Student: I have an antibody Fv designed against a MaoC family dehydratase from Rummeliibacillus. How does it sit?

Target: MKKFITAEEILHYAKISKDNASIHIDKRAAQNAGFERPIVHGMYLMGFAQSIYLKAHPHQWIRQYEMRFLHSLLVDQEIELDFDVQENFVQVCCSTLGQQSIALGTFYVKEWDS

Starting design: VH: EVQLQQSGTVLARPGTSVKMSCKASGYTFTKHSIHWVKQRPGQGLEWIGSINPEDGKTNYKQKFKGKAKLTAVTSASTAYMEVNSLTNEDSAVYYCTRQNVFGILDYWGQGTLVTVSA VL: DIQMTQTTSSLSASLGDRVTIGCRASQDIKLRLNWYQQKPDGAVRLLIYYSNALESGVPSRFSGSGSGTHFSLTISNLEQEDIGTYFCHQNRNSQTTFGSGTKLEIK

Modelled complex:
């Protein structure tokens, strides 16, 4: 699935999560750190991937979830999520249209009993 | 530090079996599948199969079903591979390797050389 | 099964060269492509995972690129210790497979 992540979404996330580090919200701070634009929070990507998965699997819940962040992601950029269902877990890869790997995630899922 | 220590070189006769070991240390053995890989002299790497030490479930490449048997002893943190009905085509180095939580084979054993000759 | 093809079986290069090793998958594997180095003594290590992520402890002169069916490994400043055989590997599904390998020698 594809998603365009806007700077506005990240500013809103920063406010709600109280993670207001300037590298995520201020263009000059991001440029001083070597980025063209502010970068997306790793935890935003983690929550987004979880939300997309569970929307497609409403009868499941995530027992355990790990994510590794490989490269920084600029705001105002399109990403792609690729979910692969394995026997005991689900893997997700987050990448850009330039085909750079951004993050890897692994979910361990359970079915609802009742 | 993660380590996979494999058993030593085996000289075997055709028609016999060999059982080799892969002892893991430096991580929780039951949380990571172990994969086995064959390499004949001068050849590339060929995947044989995998075992999940938590439940003993295996997955084999079709050509190795019935030829290789993968087991694990969790109390010893050791995976085993048995290769039966040995022929010259089974002469190879056999590697064990660990699958991390993201599906990547990140640590490799040193390999076990098996030589089958009459 | 997904076939992994490395059409160059052997490659000879000079110290300091930029070397590119190719790999092709028989079907779309997206970014699920890894690179391994096998030293002359047989030791195997992970270099690159998910096409372009560098494994910890691997020198930055190694890089990977590609997606779908076409992938490459690049060594930007060849050193003596880079002698060995390089394998691509797909983990798109549980029937994981390796390429045939590309042997790299220093001339």

Tutor: Every structure and binding outcome here is a model's prediction, not a measurement. Residues are numbered sequentially along each chain. The Fv lies across the target's strands, with heavy Phe102 and light Tyr49 and Tyr50 around target Leu104. Light Arg32 and Arg92 pair with an acidic patch, while light Leu31 and Asn52 meet target Gln99 and Ser101.

Student: What does heavy F102W + light Y49A do?

Tutor: Phe102 rests against target Glu66, Met67, Arg68, Leu104 and Gly105, and its backbone hydrogen-bonds to Gln91. Tyr49 hydrogen-bonds to target Arg68 and covers Leu70 and Leu104. The pair is predicted to diminish binding. Tryptophan bonds to Leu104's backbone but leaves Glu66 and Met67, and alanine reaches nothing. Lost packing probably outweighs the gains, which include a salt bridge from light Glu55 to target Arg68.

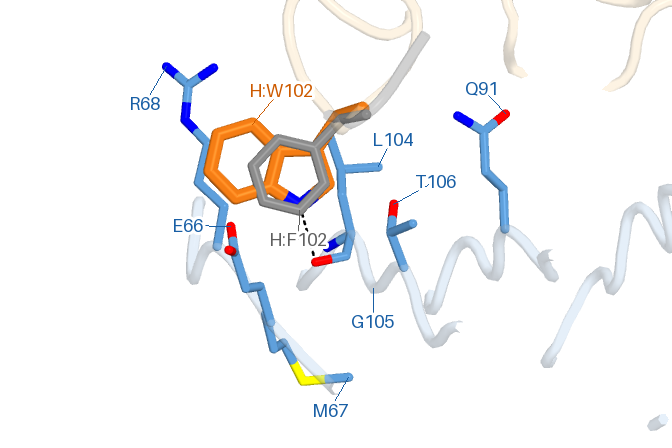
Heavy F102W near target Arg68, Leu104 and Gly105, with the old side chain gray, the new one orange and target residues blue. Dashes in these pictures mark polar contacts in a single prediction; the text counts only contacts that most of the models share.

Student: And light Y50G + R92W?

Tutor: Tyr50 lies against target Cys93 and Leu104, and Arg92 forms a salt bridge with target Asp82. The variant is predicted to destabilize the complex severely, and it has no reliable placement. Stripping a ring from that hydrophobic patch may be costly, though the bulky tryptophan could contribute.

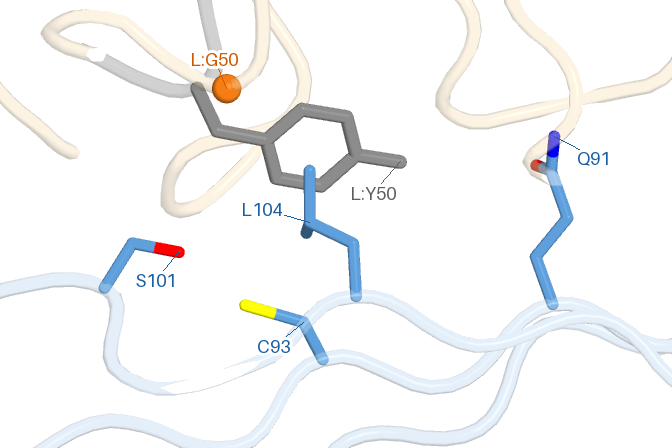
Light Y50G beside target Cys93 and Leu104.

Student: What about heavy V101L + F102S with light K30H?

Tutor: Val101's backbone bonds to target Thr106, Phe102 sits by target Leu104, and Lys30 touches target Asp82. These are predicted to be strongly deleterious together. The binding geometry becomes uncertain, perhaps because small, polar serine cannot replace the ring's packing.

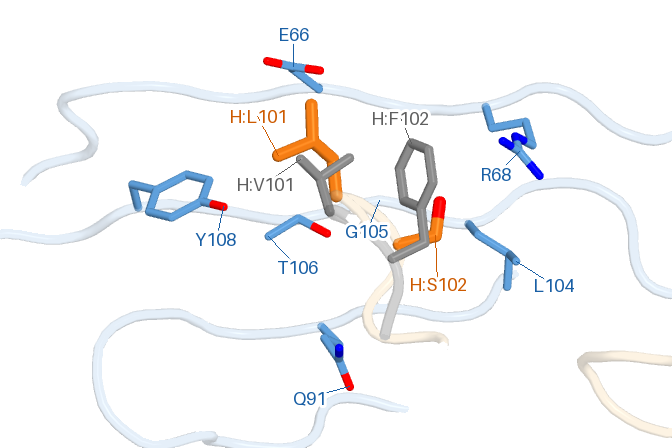
Heavy F102S + V101L near target Arg68, Leu104 and Thr106.

Student: Does heavy N52K + F102M differ?

Tutor: Heavy Asn52 has no lasting target contact, while Phe102 packs from target Glu66 across to Gly105. Predicted binding diminishes sharply, with no dependable arrangement. Methionine is hydrophobic but lacks a flat, rigid face, which may matter; the added lysine is another suspect.

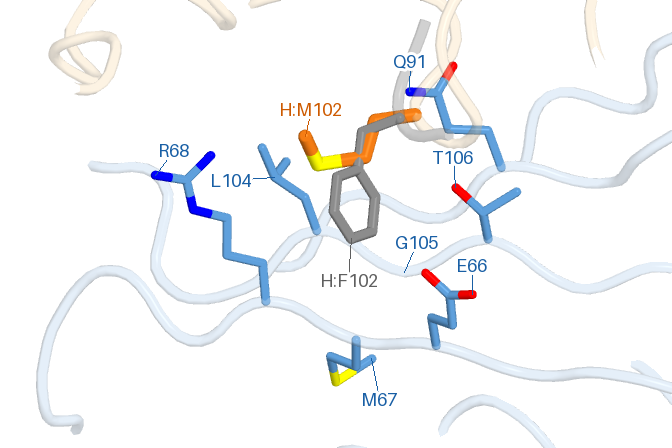
Heavy F102M near target Glu66, Arg68 and Leu104.

Student: How does heavy Q99T + light R92L fare?

Tutor: Heavy Gln99 makes no steady contact, and Arg92 pairs with target Asp82. This is predicted to be neutral. Threonine stays clear of the target and leucine only grazes Asp84, while light Leu31 and Asn52 add contacts with target Gly98 and Gln100, respectively. The bridge seems dispensable, possibly because light Arg32 also pairs with Asp82.

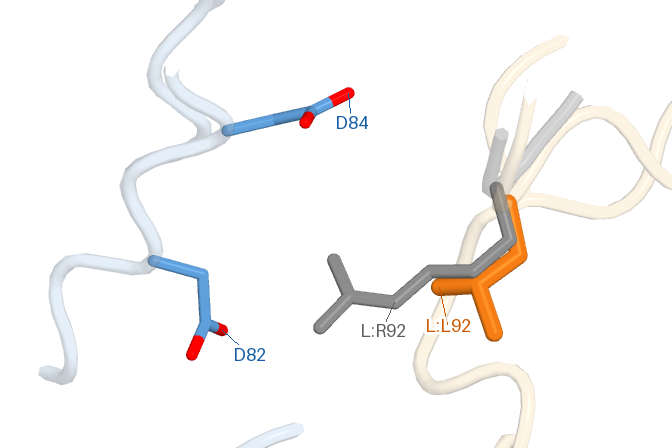
Light R92L beside target Asp82 and Asp84.

Student: Take light R32E + N52R + R92I.

Tutor: Arg32 bridges to target Asp82 and Asp84, and Arg92 to Asp82. Asn52 hydrogen-bonds to target Ser101 and to the backbones of Gln99 and Ser101. The combination is predicted to be highly deleterious. No trustworthy structure emerges, but glutamate would likely repel the aspartates, and arginine may be too long for position 52.

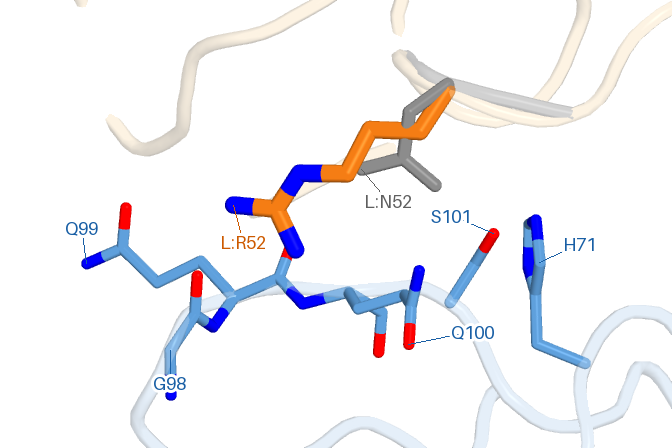
Light N52R, overlaid on the baseline pose, near target Gln99, Gln100 and Ser101.

Student: And light R32K + N52L?

Tutor: Arg32 holds the target aspartates, and Asn52 bonds to target Gln99 and Ser101. This is predicted to destabilize the complex greatly, leaving its orientation unresolved. Lysine keeps the charge without arginine's broad hydrogen-bonding head, and leucine's side chain cannot hydrogen-bond. Either might explain it.

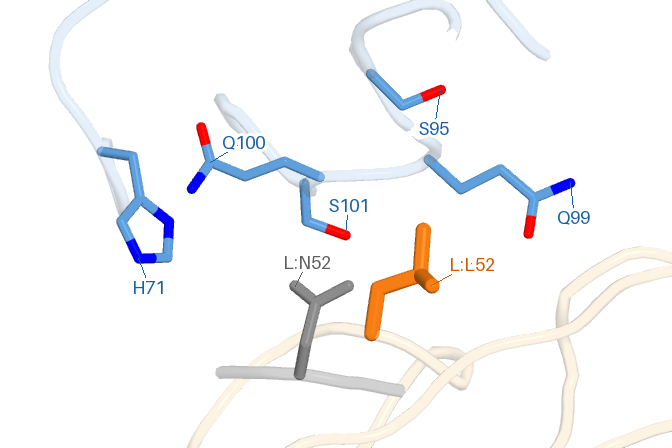
Light N52L near target Gln99 and Ser101.

Student: What happens with light N52E + R92Y?

Tutor: Asn52 engages the target backbone at Gln99 and Ser101, and Arg92 pairs with target Asp82. Binding is predicted to diminish steeply, without a convincing docked structure. Glutamate is longer than asparagine and cannot donate hydrogen bonds, a plausible cause, although tyrosine's effect is not isolated.

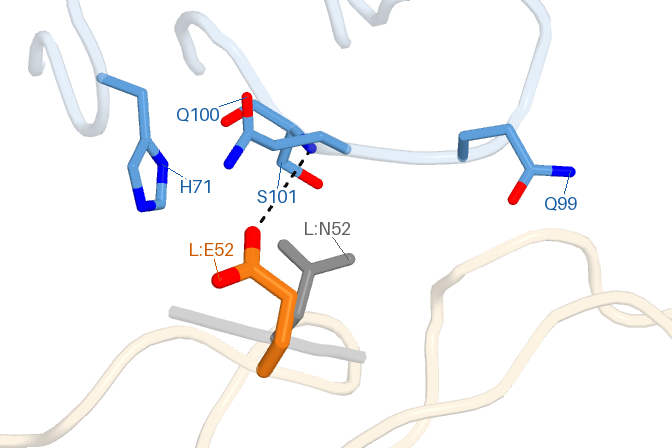
Light N52E beside target Gln99, Gln100 and Ser101.

Student: How about light K30G + L31Y?

Tutor: Lys30 leans on target Asp82, and Leu31 on target Gln99 and Ser101. The prediction is strongly deleterious, and the placement is unreliable. Tyrosine may crowd leucine's space, while glycine removes a positive charge near the acidic patch.

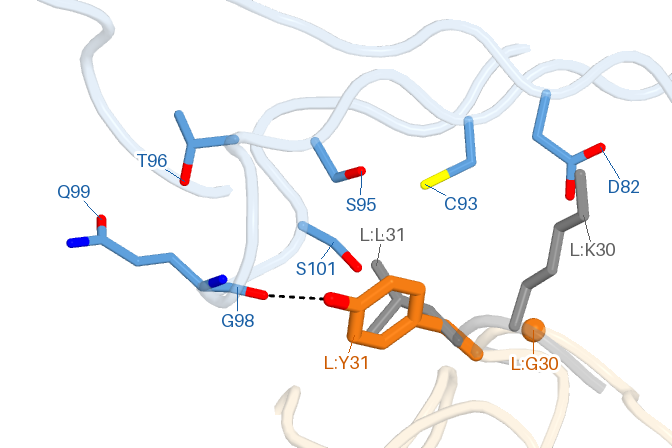
Light L31Y + K30G near target Asp82, Gln99 and Ser101.

Student: And heavy N52D with light L31G + N52Q?

Tutor: Heavy Asn52 has no steady partner; light Leu31 and Asn52 both meet target Gln99 and Ser101. The set is predicted to destabilize the complex badly. No clear binding mode remains. Glycine removes packing, and glutamine's extra carbon may misplace the amide.

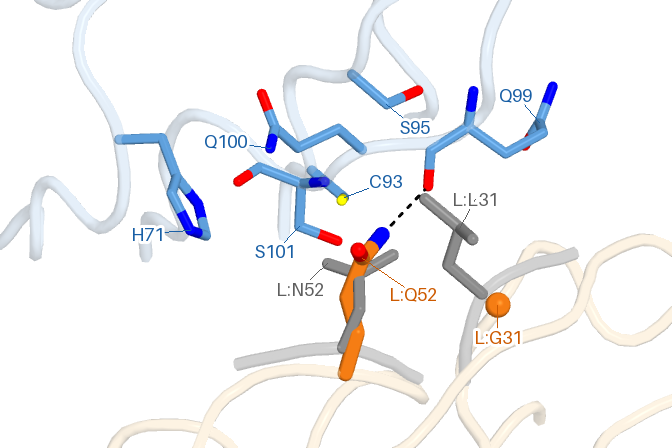
Light N52Q + L31G around target Gln99 and Ser101.

Student: What of heavy K57R + light L31H?

Tutor: Lys57 forms a salt bridge with target Glu87, and Leu31 nestles against target Gln99 and Ser101. A large drop in binding is predicted, with the fit undetermined. Since arginine preserves the charge, I suspect histidine's polar ring more, but cannot separate them.

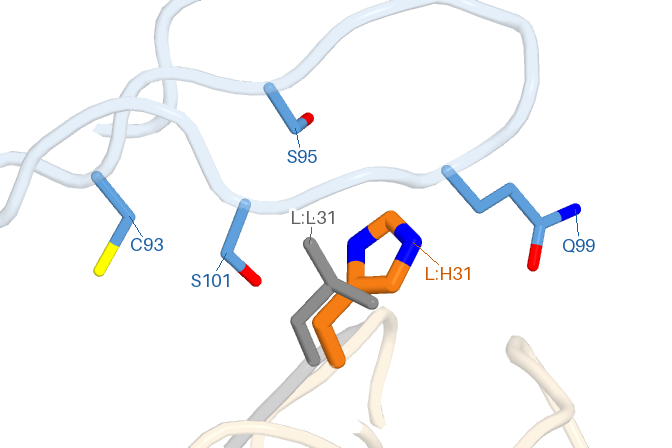
Light L31H near target Cys93, Gln99 and Ser101.

Student: Consider heavy N52Y + light L31R.

Tutor: Heavy Asn52 is out of steady contact, while Leu31 supplies packing at target Gln99 and Ser101. The variant is predicted to be deleterious. Tyrosine finds no partner, and arginine hydrogen-bonds to Ser101. Light Asn52 loses its bond to Ser101's backbone, light Ala53 leaves target Leu70, and light Arg92 switches from Asp82 to Asp84. The longer side chain may unsettle its neighbors.

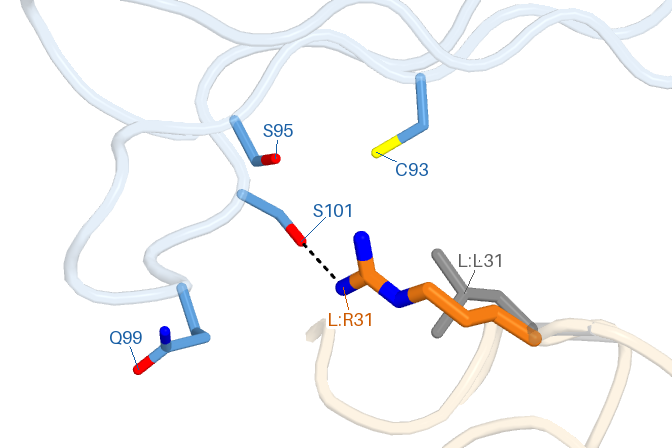
Light L31R near target Gln99 and Ser101, with the old binder overlaid on the new pose.

Student: What does heavy D55N + light N91F do?

Tutor: Neither original residue touches the target consistently. The pair is predicted to boost binding and becomes the baseline. The replacements make no steady contacts either, so contacts do not explain the gain.

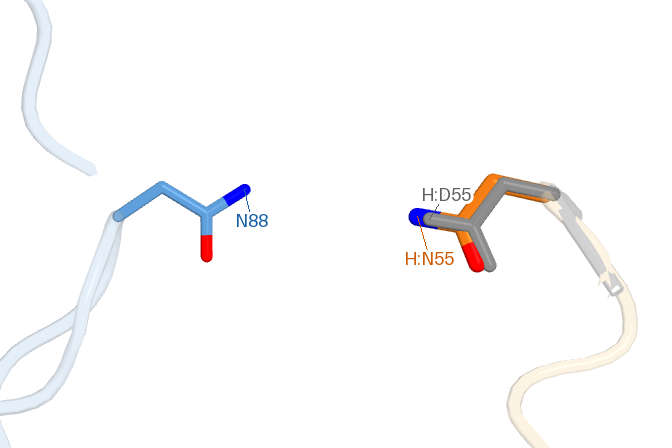
Heavy D55N with target Asn88.

Student: From there, heavy S33F + light N52T?

Tutor: Ser33 has no regular partner. Light Asn52 bonds to target Gln99 and Ser101 and now also touches Gln100. This is predicted to stabilize the complex, so both substitutions carry forward. Phenylalanine packs against target Phe89, and threonine keeps the bonds to Ser101, including its backbone. Light Tyr50's backbone also bonds to Ser101, and light Leu31 gains contact with target Gln99. Aromatic packing and a compact polar residue could each help.

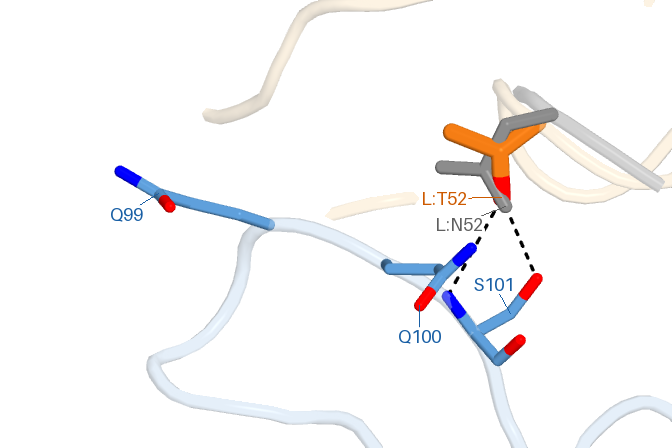
Light N52T beside target Gln99, Gln100 and Ser101.

Student: And light K30Y + R32Q?

Tutor: In this baseline, Lys30 pairs with target Glu80, while Arg32 binds both the side chain and backbone of target Asp82. The variant is predicted to diminish binding greatly. Tyrosine touches target Asp82 and Cys93 and bonds to Ser95; glutamine bonds to Asp84. These neutral contacts apparently cannot replace the salt bridges.

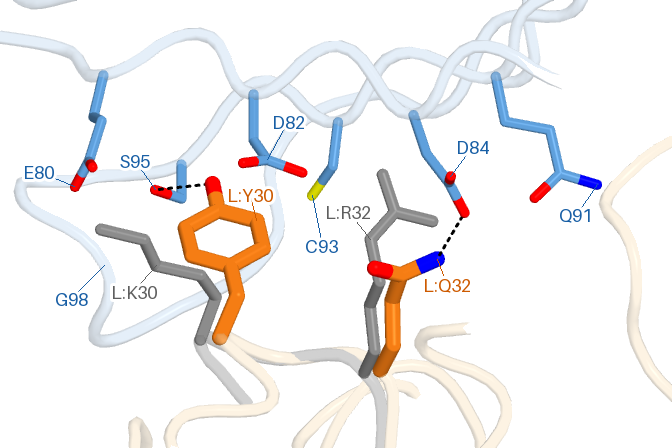
Light R32Q + K30Y near target Glu80, Asp82, Asp84 and Ser95.

Student: What about heavy V101P with light K30G + T52N?

Tutor: Val101's backbone bonds to target Gln91 and Thr106, Lys30 pairs with target Glu80, and Thr52 bonds to target Ser101. Together they are predicted to destabilize the complex. Proline, which lacks a backbone NH, touches Glu66 and keeps the Thr106 bond but loses Gln91. Glycine merely brushes Asp82. Asparagine regains the Gln99 bond, while light Tyr50 loses its Ser101 bond. The losses probably outweigh new contacts elsewhere, including those to target Asp84.

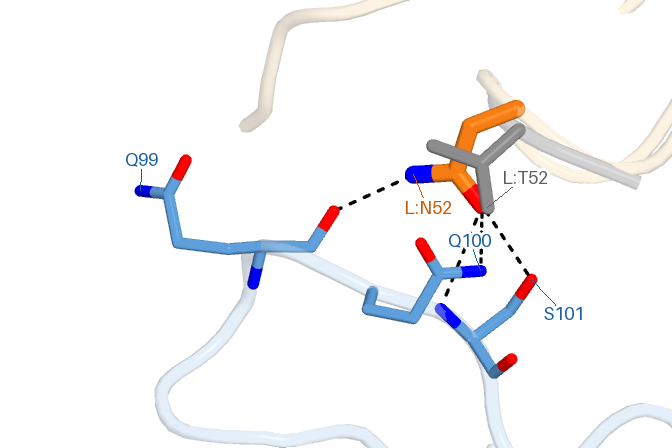
Light T52N near target Gln99 and Ser101.

Student: And heavy I104V with light Q95R + T96N?

Tutor: None of these residues contacts the target steadily. The combination is predicted to be beneficial and becomes the baseline. The replacements also stay out of contact, but light Leu31 gains target Cys93, light Arg32 bridges to Asp84, and light Ser94 bonds to Gln86. An indirect adjustment of the loops is plausible.

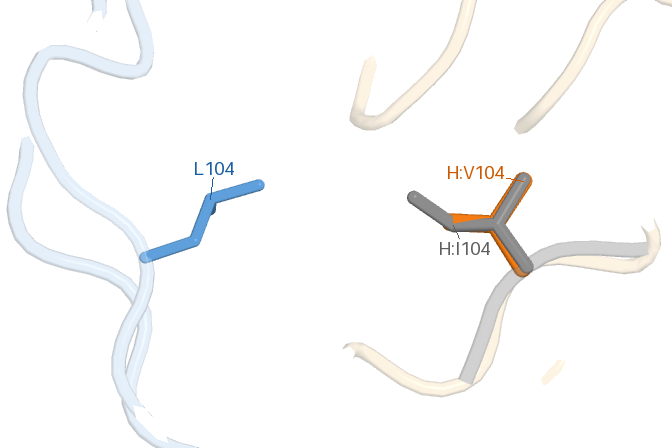
Heavy I104V with target Leu104.

Student: Which design is best overall?

Tutor: That one, with heavy S33F + D55N + I104V and light N52T + N91F + Q95R + T96N. Its modelled interface is confident, and it is predicted to bind far better than the start.

Final design: VH: EVQLQQSGTVLARPGTSVKMSCKASGYTFTKHFIHWVKQRPGQGLEWIGSINPENGKTNYKQKFKGKAKLTAVTSASTAYMEVNSLTNEDSAVYYCTRQNVFGVLDYWGQGTLVTVSA VL: DIQMTQTTSSLSASLGDRVTIGCRASQDIKLRLNWYQQKPDGAVRLLIYYSTALESGVPSRFSGSGSGTHFSLTISNLEQEDIGTYFCHQFRNSRNTFGSGTKLEIK

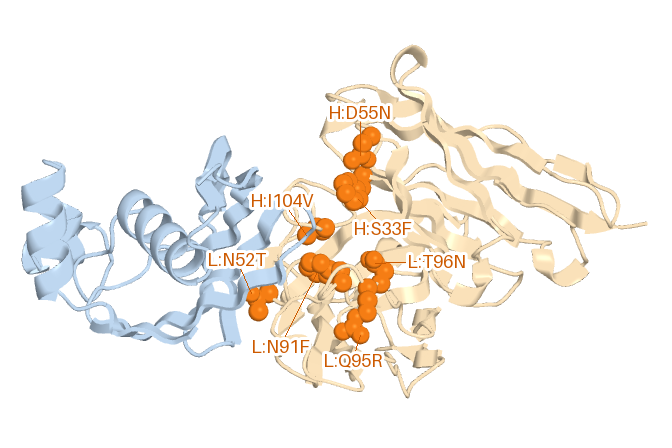
The final complex, with the target pale blue, the binder pale orange and the changed side chains as orange spheres.

Student: So what does this target want?

Tutor: The predictions favor aromatic packing: heavy Phe102 and light Tyr49 and Tyr50 around target Leu104, and heavy Phe33 against target Phe89. They favor positive light Lys30 and Arg32 facing target Glu80, Asp82 and Asp84, whereas light position 92 tolerates leucine. Near target Ser101, they prefer leucine at light 31 and a short hydrogen-bonding residue, threonine or asparagine, at light 52. Heavy Val101 contributes backbone bonds, and heavy Lys57 pairs with target Glu87.

Because substitutions came in groups, each individual preference is an inference. With that caution, the predictions argue against replacing those rings, removing the positive charges at light 30 and 32, putting glycine or bulky residues at light 31, or using long or nonpolar side chains at light 52.